# Substitutions in a nanobody against a CENP-V/GFA domain protein

The starting design was a 118-residue nanobody modelled against the strands and loops of a CENP-V/GFA domain-containing protein from Pseudomonadota. Every structure and binding outcome here came from computation, not experiment.

Target sequence: MTRTGGCRCGAVRYTLSAEPVATRLCWCRDCQYWALGNAAVNIMVPRAAVTVQGEPRRWESLADSGNHMCRSFCGQCGTQVFSEALENTRHMVIRVGTLDDATGIAPTVVIWTDSAPSWAYIDPALKAFPRQPG

Starting nanobody: EVQLVESGGGLVQPGGSLTLSCAASGFFEGVFEMAWYRQAPGKKRELVAGIDIPGDIDYMDSVKGRFTISRDNAKNSVYLQMNSLRAEDTAVYYCAAGGADFLEDLYWGQGTLVTVSS

Here is the predicted structure of the unmutated complex.
């Protein structure tokens, strides 16, 4: 199945030619910054399945793992689109809110629930982790 | 808590074979993907072979037909059977595994050296 998506203004577009490997809700503080105070919904996908049109801007940081994280966003409208660990050459993350049609995409896991604000609803059907699993 | 332990490296002549093993522990939900990367002196680390939960397997072009990745889900272990080894395969081989946090991030083993020389 091929899916399409992009930023709110259309300057960054992508196609996704494979089904997501995983779908997660994340309440970590970084994700709250990108999701306007809510949890982010992320899908992990094969890098080879993603074709990008346009030039997103990139913000890099060092993760606690020692890997170099790169978050991609539209420089015109600000929409967060991708997240990558540069050392992971197989998979990357797409922000689910940027998909044109997210039919059939649903998280089964929620992580970093310790960082969730008191008003957050955490669906009891989801497998929940207070921090990362492990 | 998350640990990846590689084994099986060594010295081998061209045309020989080795089997690398990697056991993963400390993952709560098990491992979403496992892969072997390698790094030769002075070169960037590169993907050799990977296997994920749907069972999709990929290989770098230069090892197709010579290397076989396999996985034992009960043991959270990944194996790399390396046949028809060449001098160009000399590198430190790293096991990598993906967990549940930051989906795209990887945990790394300490590496096992493979040397192919006559």
């Amino acid at each position: 199945m091929t899916r399409t998506g992009g930023c709110r203004c259309g300057a960054v577009r992508y196609t996704l030619s494979a089904e997501p490997v995983a779908t997660r809700l994340c309440w970590c503080r970084d994700c709250q910054y990108w999701a306007l105070g809510n949890a982010a919904v992320n899908i992990m996908v094969p890098r080879a399945a993603v074709t990008v049109q346009g030039e997103p801007r990139r913000w890099e940081s060092l993760a606690d793992s020692g890997n170099h994280m790169c978050r991609s966003f539209c420089g015109q409208c600000g929409t967060q689109v991708f997240s990558e660990a540069l050392e992971n050459t197989r998979h990357m993350v797409i922000r689910v809110g940027t998909l044109d049609d997210a039919t059939g995409i649903a998280p089964t896991v929620v992580i970093w629930t310790d960082s969730a604000p008191s008003w957050a609803y955490i669906d009891p059907a989801l497998k929940a982790f207070p921090r990362q699993p492990g | 808590e998350v640990q990846l332990v590689e084994s099986g490296g060594g010295l081998v002549q061209p045309g020989g074979s080795l089997t690398l093993s990697c056991a993963a522990s400390g993952f709560f939900e098990g491992v979403f993907e496992m892969a072997w990367y390698r790094q030769a002196p002075g070169k960037k680390r590169e993907l050799v072979a990977g296997i994920d939960i749907p069972g999709d397997i990929d290989y770098m072009d230069s090892v197709k037909g010579r290397f076989t990745i396999s996985r034992d889900n009960a043991k959270n272990s990944v194996y790399l059977q390396m046949n028809s080894l060449r001098a160009e395969d000399t590198a430190v081989y790293y096991c990598a595994a993906g967990g549940a946090d930051f989906l795209e991030d990887l945990y790394w083993g300490q590496g096992t050296l493979v040397t192919v020389s006559s």

Numbering runs sequentially along each chain, without an antibody scheme. In CDR3, L103 and E104 lay against a target surface including M44, M69 and V93, while D105 and the L106 backbone hydrogen-bonded to target N67. Nanobody E33 and D58 formed salt bridges with target R90, and framework Y37 hydrogen-bonded to target T89. In CDR1, F28 and E29 met target K127.

Each round was compared with the incumbent, the best design so far.

## Round 1: L106->N

L106->N was predicted to bind far worse. Leucine had rested against target N88, its backbone bonded to target N67. Asparagine is similar in size but polar, and it left no reliable pose, suggesting that nonpolar packing mattered here.

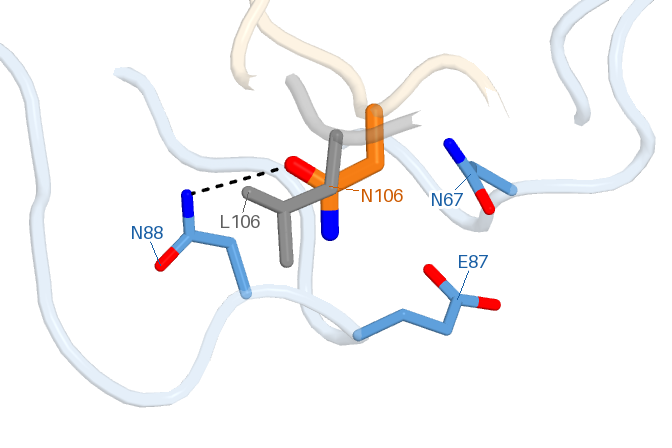
L106->N beside target N67, E87 and N88, with the old side chain gray, the new one orange and target residues blue. These views use one predicted model apiece and draw its polar contacts as dashes; the text goes by what most predictions agree on, which may be fewer bonds.

## Round 2: D101->Q

D101->Q was predicted to be neutral and was not kept. Aspartate had touched target Q132, whereas the longer, uncharged glutamine reached target F129 and P133, apparently an even trade.

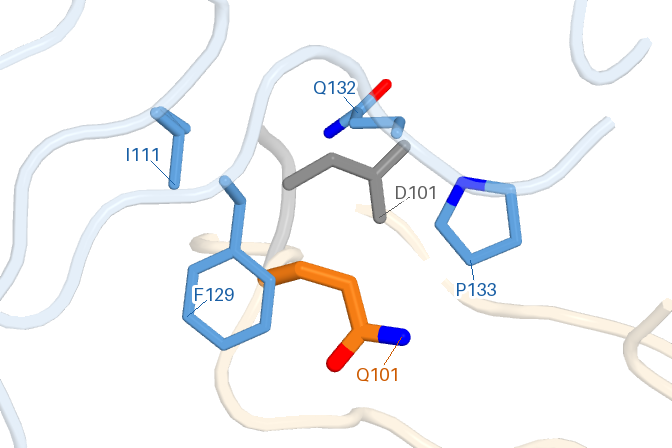
D101->Q with target I111, F129, Q132 and P133.

## Round 3: L106->K

Predicted affinity fell sharply with L106->K. The variant could not be placed with confidence. As with asparagine, a polar group seemed a poor replacement for the leucine against target N88.

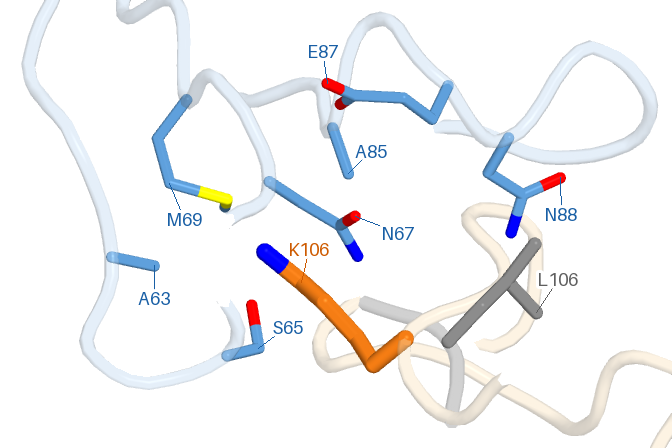
L106->K, laid onto the earlier pose, near target N67, E87 and N88.

## Round 4: L103->Y

L103->Y left predicted affinity about unchanged, so leucine stayed. Tyrosine retained target R24, N42 and V93 but gave up I43 and M44. Elsewhere, nanobody F32 gained target H91 while nanobody F28 lost target F129 and P133. The ring seemed to redistribute packing without improving it.

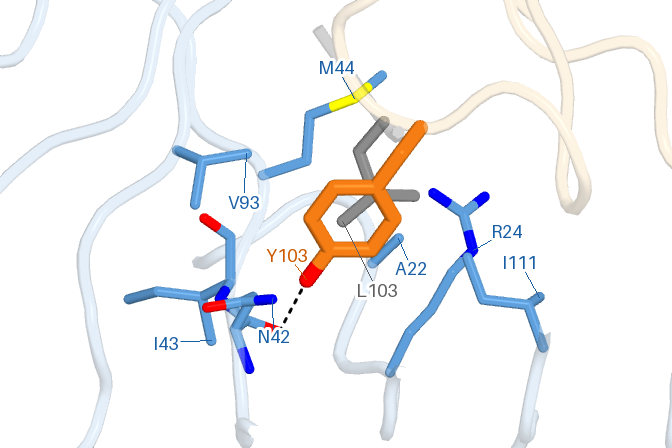
L103->Y among target R24, N42, I43, M44 and V93.

## Round 5: G50->H

G50->H, in CDR2, was predicted to destabilize the complex. Glycine had only grazed target R90, and histidine packed and hydrogen-bonded there. However, nanobody E33 lost its salt bridge to that arginine, and nanobody Y37 its bond to the target T89 backbone. The new contact probably cost more than it supplied.

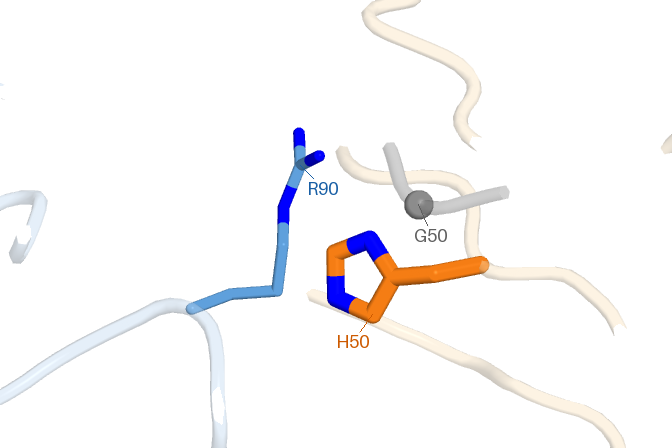
G50->H beside target R90.

## Round 6: G50->Y

The G50->Y variant was predicted to bind more weakly. Tyrosine also leaned on target R90, and the same nanobody E33 and Y37 interactions disappeared. Glycine's value may have been the room it left its neighbours.

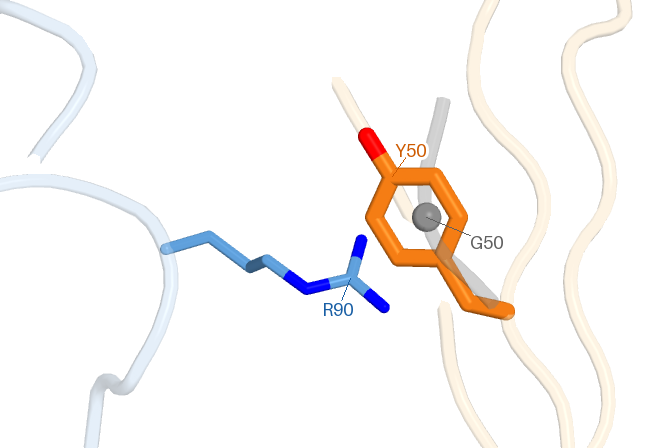
G50->Y beside target R90.

## Round 7: E33->Q

E33->Q, in CDR1, was predicted to be neutral and was set aside. Glutamine held on to target H91 but lost the hydrogen bond to target N88 and the salt bridge to target R90. The charge therefore appeared dispensable in this pose.

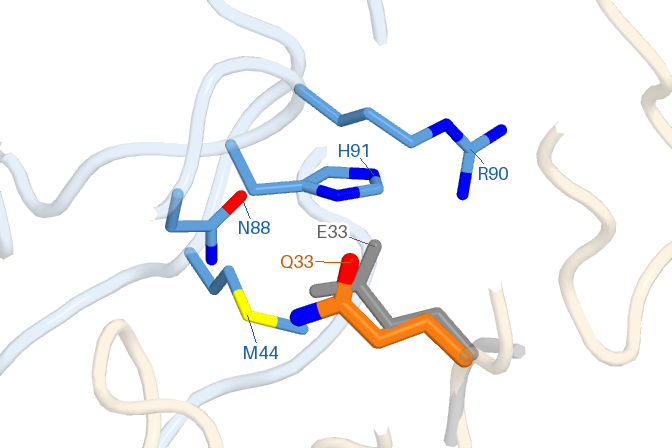
E33->Q with target M44, N88, R90 and H91.

## Round 8: G99->R

G99->R, in CDR3, was predicted to bind better and became the incumbent. Glycine had made no persistent contact, and arginine merely brushed target S65 and Q132. Nanobody F102 gained packing against target M69, so the benefit may have been indirect, through the shape of the loop.

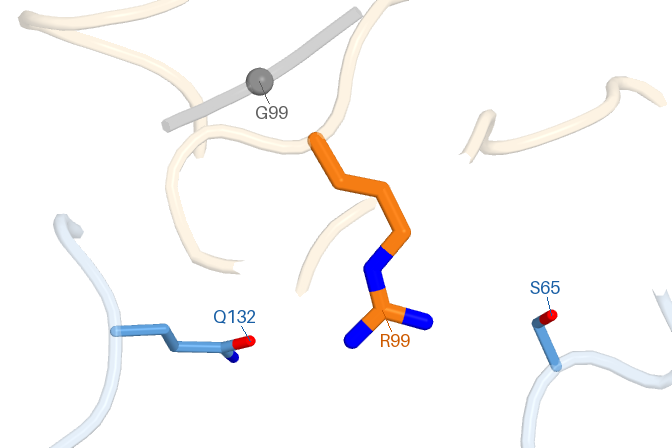
G99->R near target S65 and Q132.

## Round 9: F32->Y

F32->Y, in CDR1, was predicted to be strongly deleterious. In the incumbent, phenylalanine lay against target V21, A22, R24 and M44; tyrosine kept only V21 and M44. CDR3 contacts changed too, with F102 leaving target M69. The added hydroxyl perhaps fitted this largely nonpolar patch poorly in that arrangement.

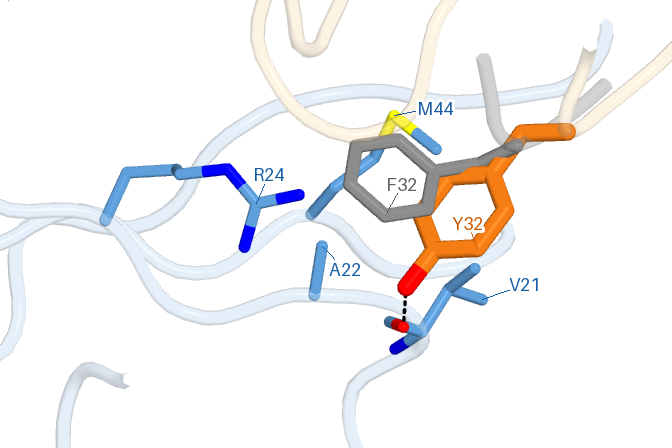
F32->Y against target V21, A22, R24 and M44.

## Round 10: D101->Y

With D101->Y, predicted affinity fell steeply. Tyrosine exchanged target Q132 for V109 and F129, and its backbone bonded to target R24. The pose shifted, costing nanobody F32 its contact with target M44 and nanobody E33 its bond to target N88. Unlike glutamine, the ring apparently found new packing at CDR1's expense.

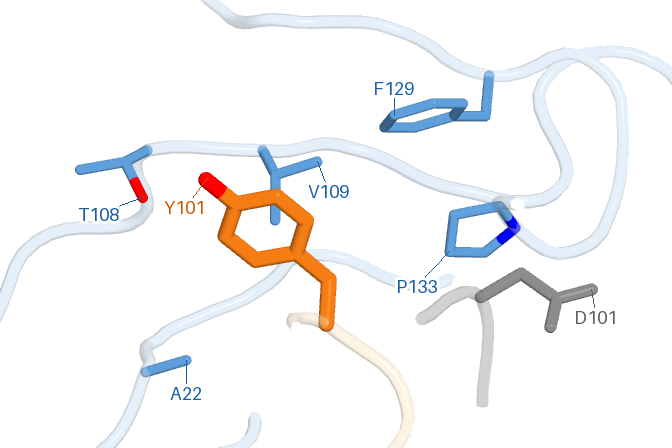
D101->Y near target V109, F129 and P133, with the old binder laid onto the new pose.

## Round 11: G50->E

G50->E was predicted to bind far more weakly. An acid beside target R90 might have formed a salt bridge, but no dependable pose emerged. Crowding would fit all the replacements at this position, perhaps compounded here by repulsion from nanobody E33 and D58.

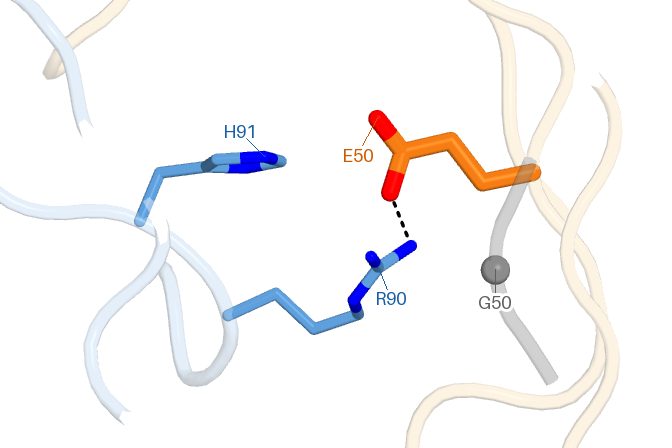
G50->E beside target R90 and H91.

## Round 12: G30->E

G30->E, in CDR1, was predicted to be deleterious. The glycine backbone had hydrogen-bonded to target R24, whereas glutamate found no lasting partner, and nanobody F102 lost target M69. That bond may have needed a backbone shape that glycine adopts more easily.

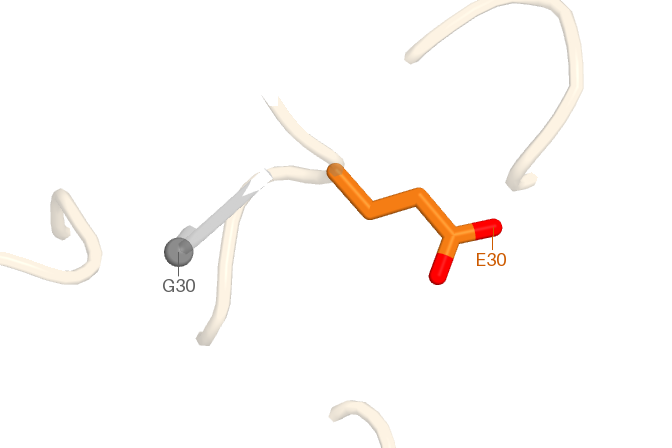
G30->E, with the old binder laid onto the new pose and no target residue near enough to draw.

## Round 13: L106->H

L106->H was predicted to destabilize the complex severely. No trustworthy pose remained to inspect, but the result again suggested that the site against target N88 preferred a nonpolar side chain.

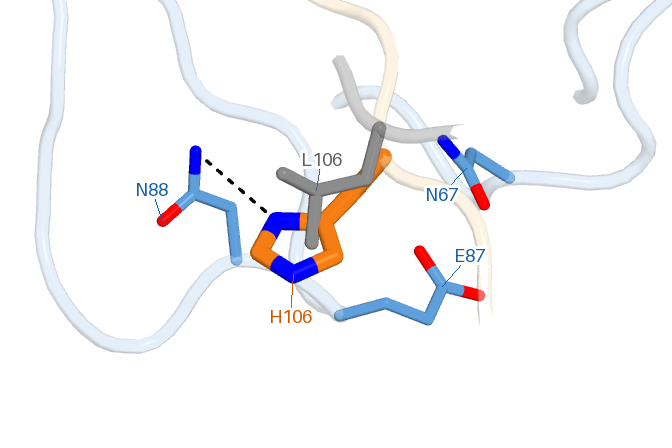
L106->H near target N67, E87 and N88.

## Round 14: F32->Y + D105->N

Together, F32->Y + D105->N were predicted to stabilize the complex, and both were carried forward. The pose shifted. Nanobody Y32 touched only target V21, while N105 kept aspartate's hydrogen bond to target N67 but not that to target S65. Nanobody E33 gained packing on target R90, and nanobody Y37 a bond to target T89.

F32->Y alone had fared badly on the same incumbent, so removing the charge at position 105 may have allowed a pose that accommodated tyrosine. D105->N was never tried alone, leaving its independent value unknown.

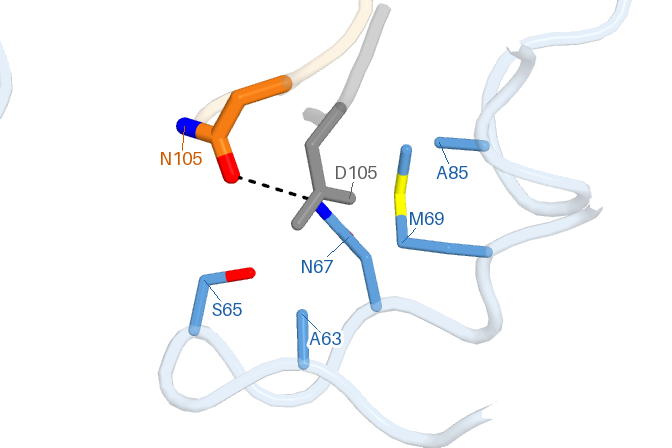
D105->N with target A63, S65, N67, M69 and A85.

## Round 15: E33->D

Predicted affinity fell with E33->D. Aspartate preserved the salt bridge to target R90 but lost the hydrogen bonds to target N88 and H91, and nanobody Y32 left target V21. Since glutamine had been tolerated, albeit in an earlier pose, reach seemed more important than charge.

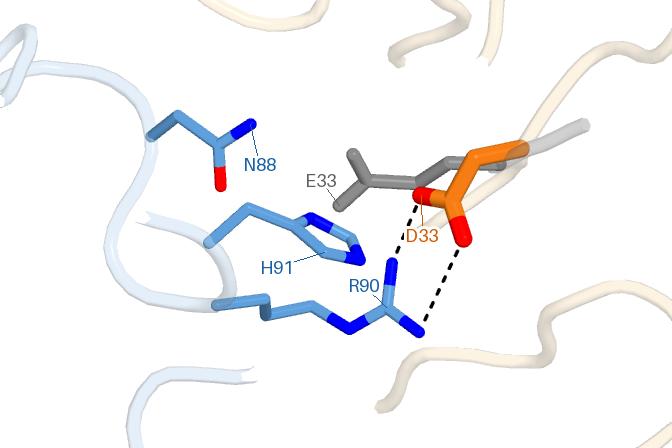
E33->D beside target N88, R90 and H91.

## Round 16: L103->I

The L103->I variant was predicted to bind more tightly and became the incumbent. Isoleucine kept leucine's packing against target M44 and H91 and its backbone bond to target N88, while losing target V21. These contacts did not explain the gain, though branching nearer the backbone might have steadied the loop.

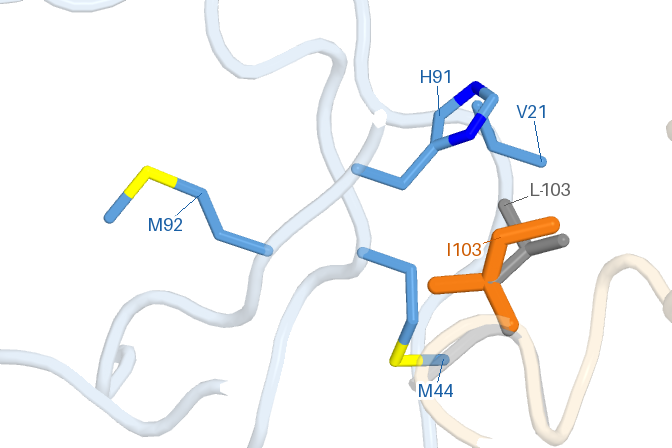
L103->I among target V21, M44, H91 and M92.

## Round 17: R99->I

R99->I was predicted to bind worse. By now arginine lay along target P133 and G134, hydrogen-bonding to the latter's backbone. Isoleucine scarcely reached P133, and nanobody F28 lost its backbone bond to target G134. The target's C-terminus seemed to favor a long hydrogen-bond donor.

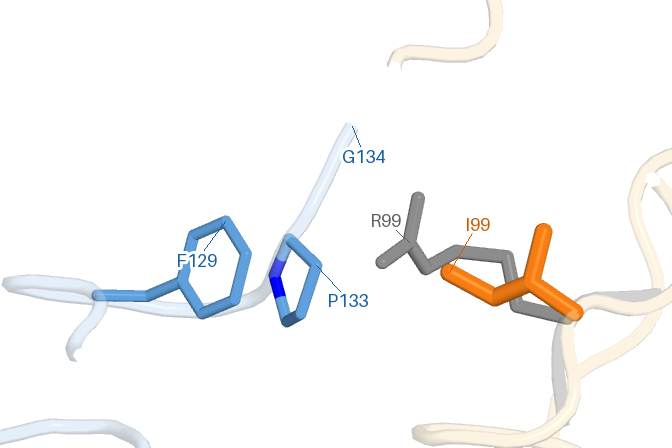
R99->I near target F129, P133 and G134.

## Round 18: N105->M

N105->M was predicted to be highly deleterious, and the variant had no convincing pose. Aspartate and asparagine had each hydrogen-bonded to target N67, a role that the longer, nonpolar methionine presumably could not fill.

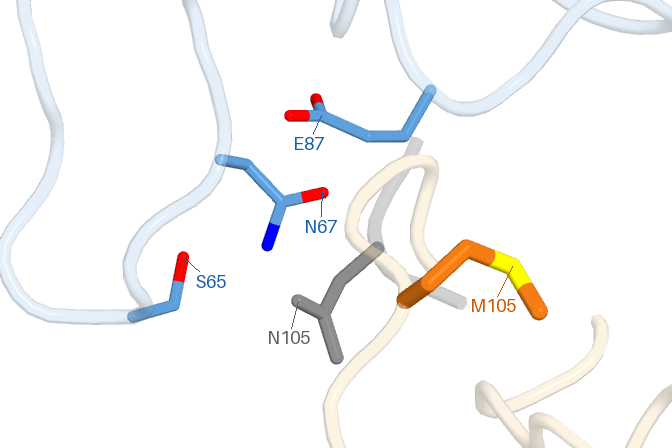
N105->M near target S65, N67 and E87.

## The resulting design

The best design came from round 16 and carried F32->Y + G99->R + L103->I + D105->N. It was predicted to bind far better than the start, with a confidently modelled interface.

Final nanobody: EVQLVESGGGLVQPGGSLTLSCAASGFFEGVYEMAWYRQAPGKKRELVAGIDIPGDIDYMDSVKGRFTISRDNAKNSVYLQMNSLRAEDTAVYYCAAGRADFIENLYWGQGTLVTVSS

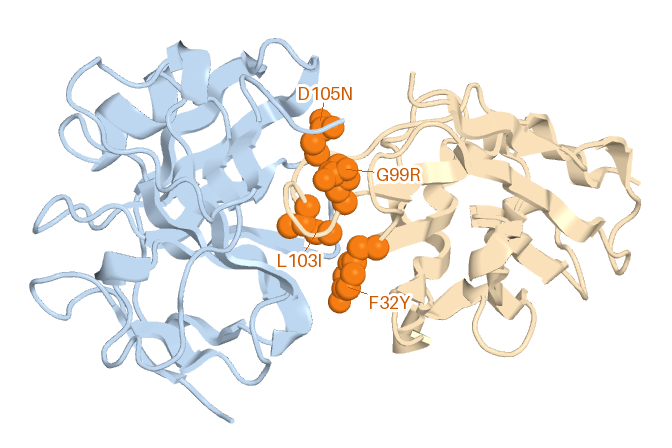
The final complex, with the target pale blue, the nanobody pale orange and side chains that differ from the start as orange spheres.

## What this target wants

Around target R90 and H91, the predictions favored a polar network of nanobody E33, D52 and D58, with nanobody Y37 holding target T89. Position 33 appeared to need the reach of glutamate or glutamine. Position 50 did best as glycine, even when larger residues added direct contacts.

In CDR3, the predictions favored arginine at 99 for the target's C-terminus, isoleucine at 103 against target M44 and H91, a short polar side chain at 105 for target N67, and leucine at 106 against target N88. In CDR1, they favored glycine over glutamate at 30, and tyrosine at 32 only alongside N105.

The changes to avoid, by these predictions, were polar or charged replacements at nanobody position 106, bulk at 50, aspartate at 33, isoleucine at 99, tyrosine at 101 and methionine at 105.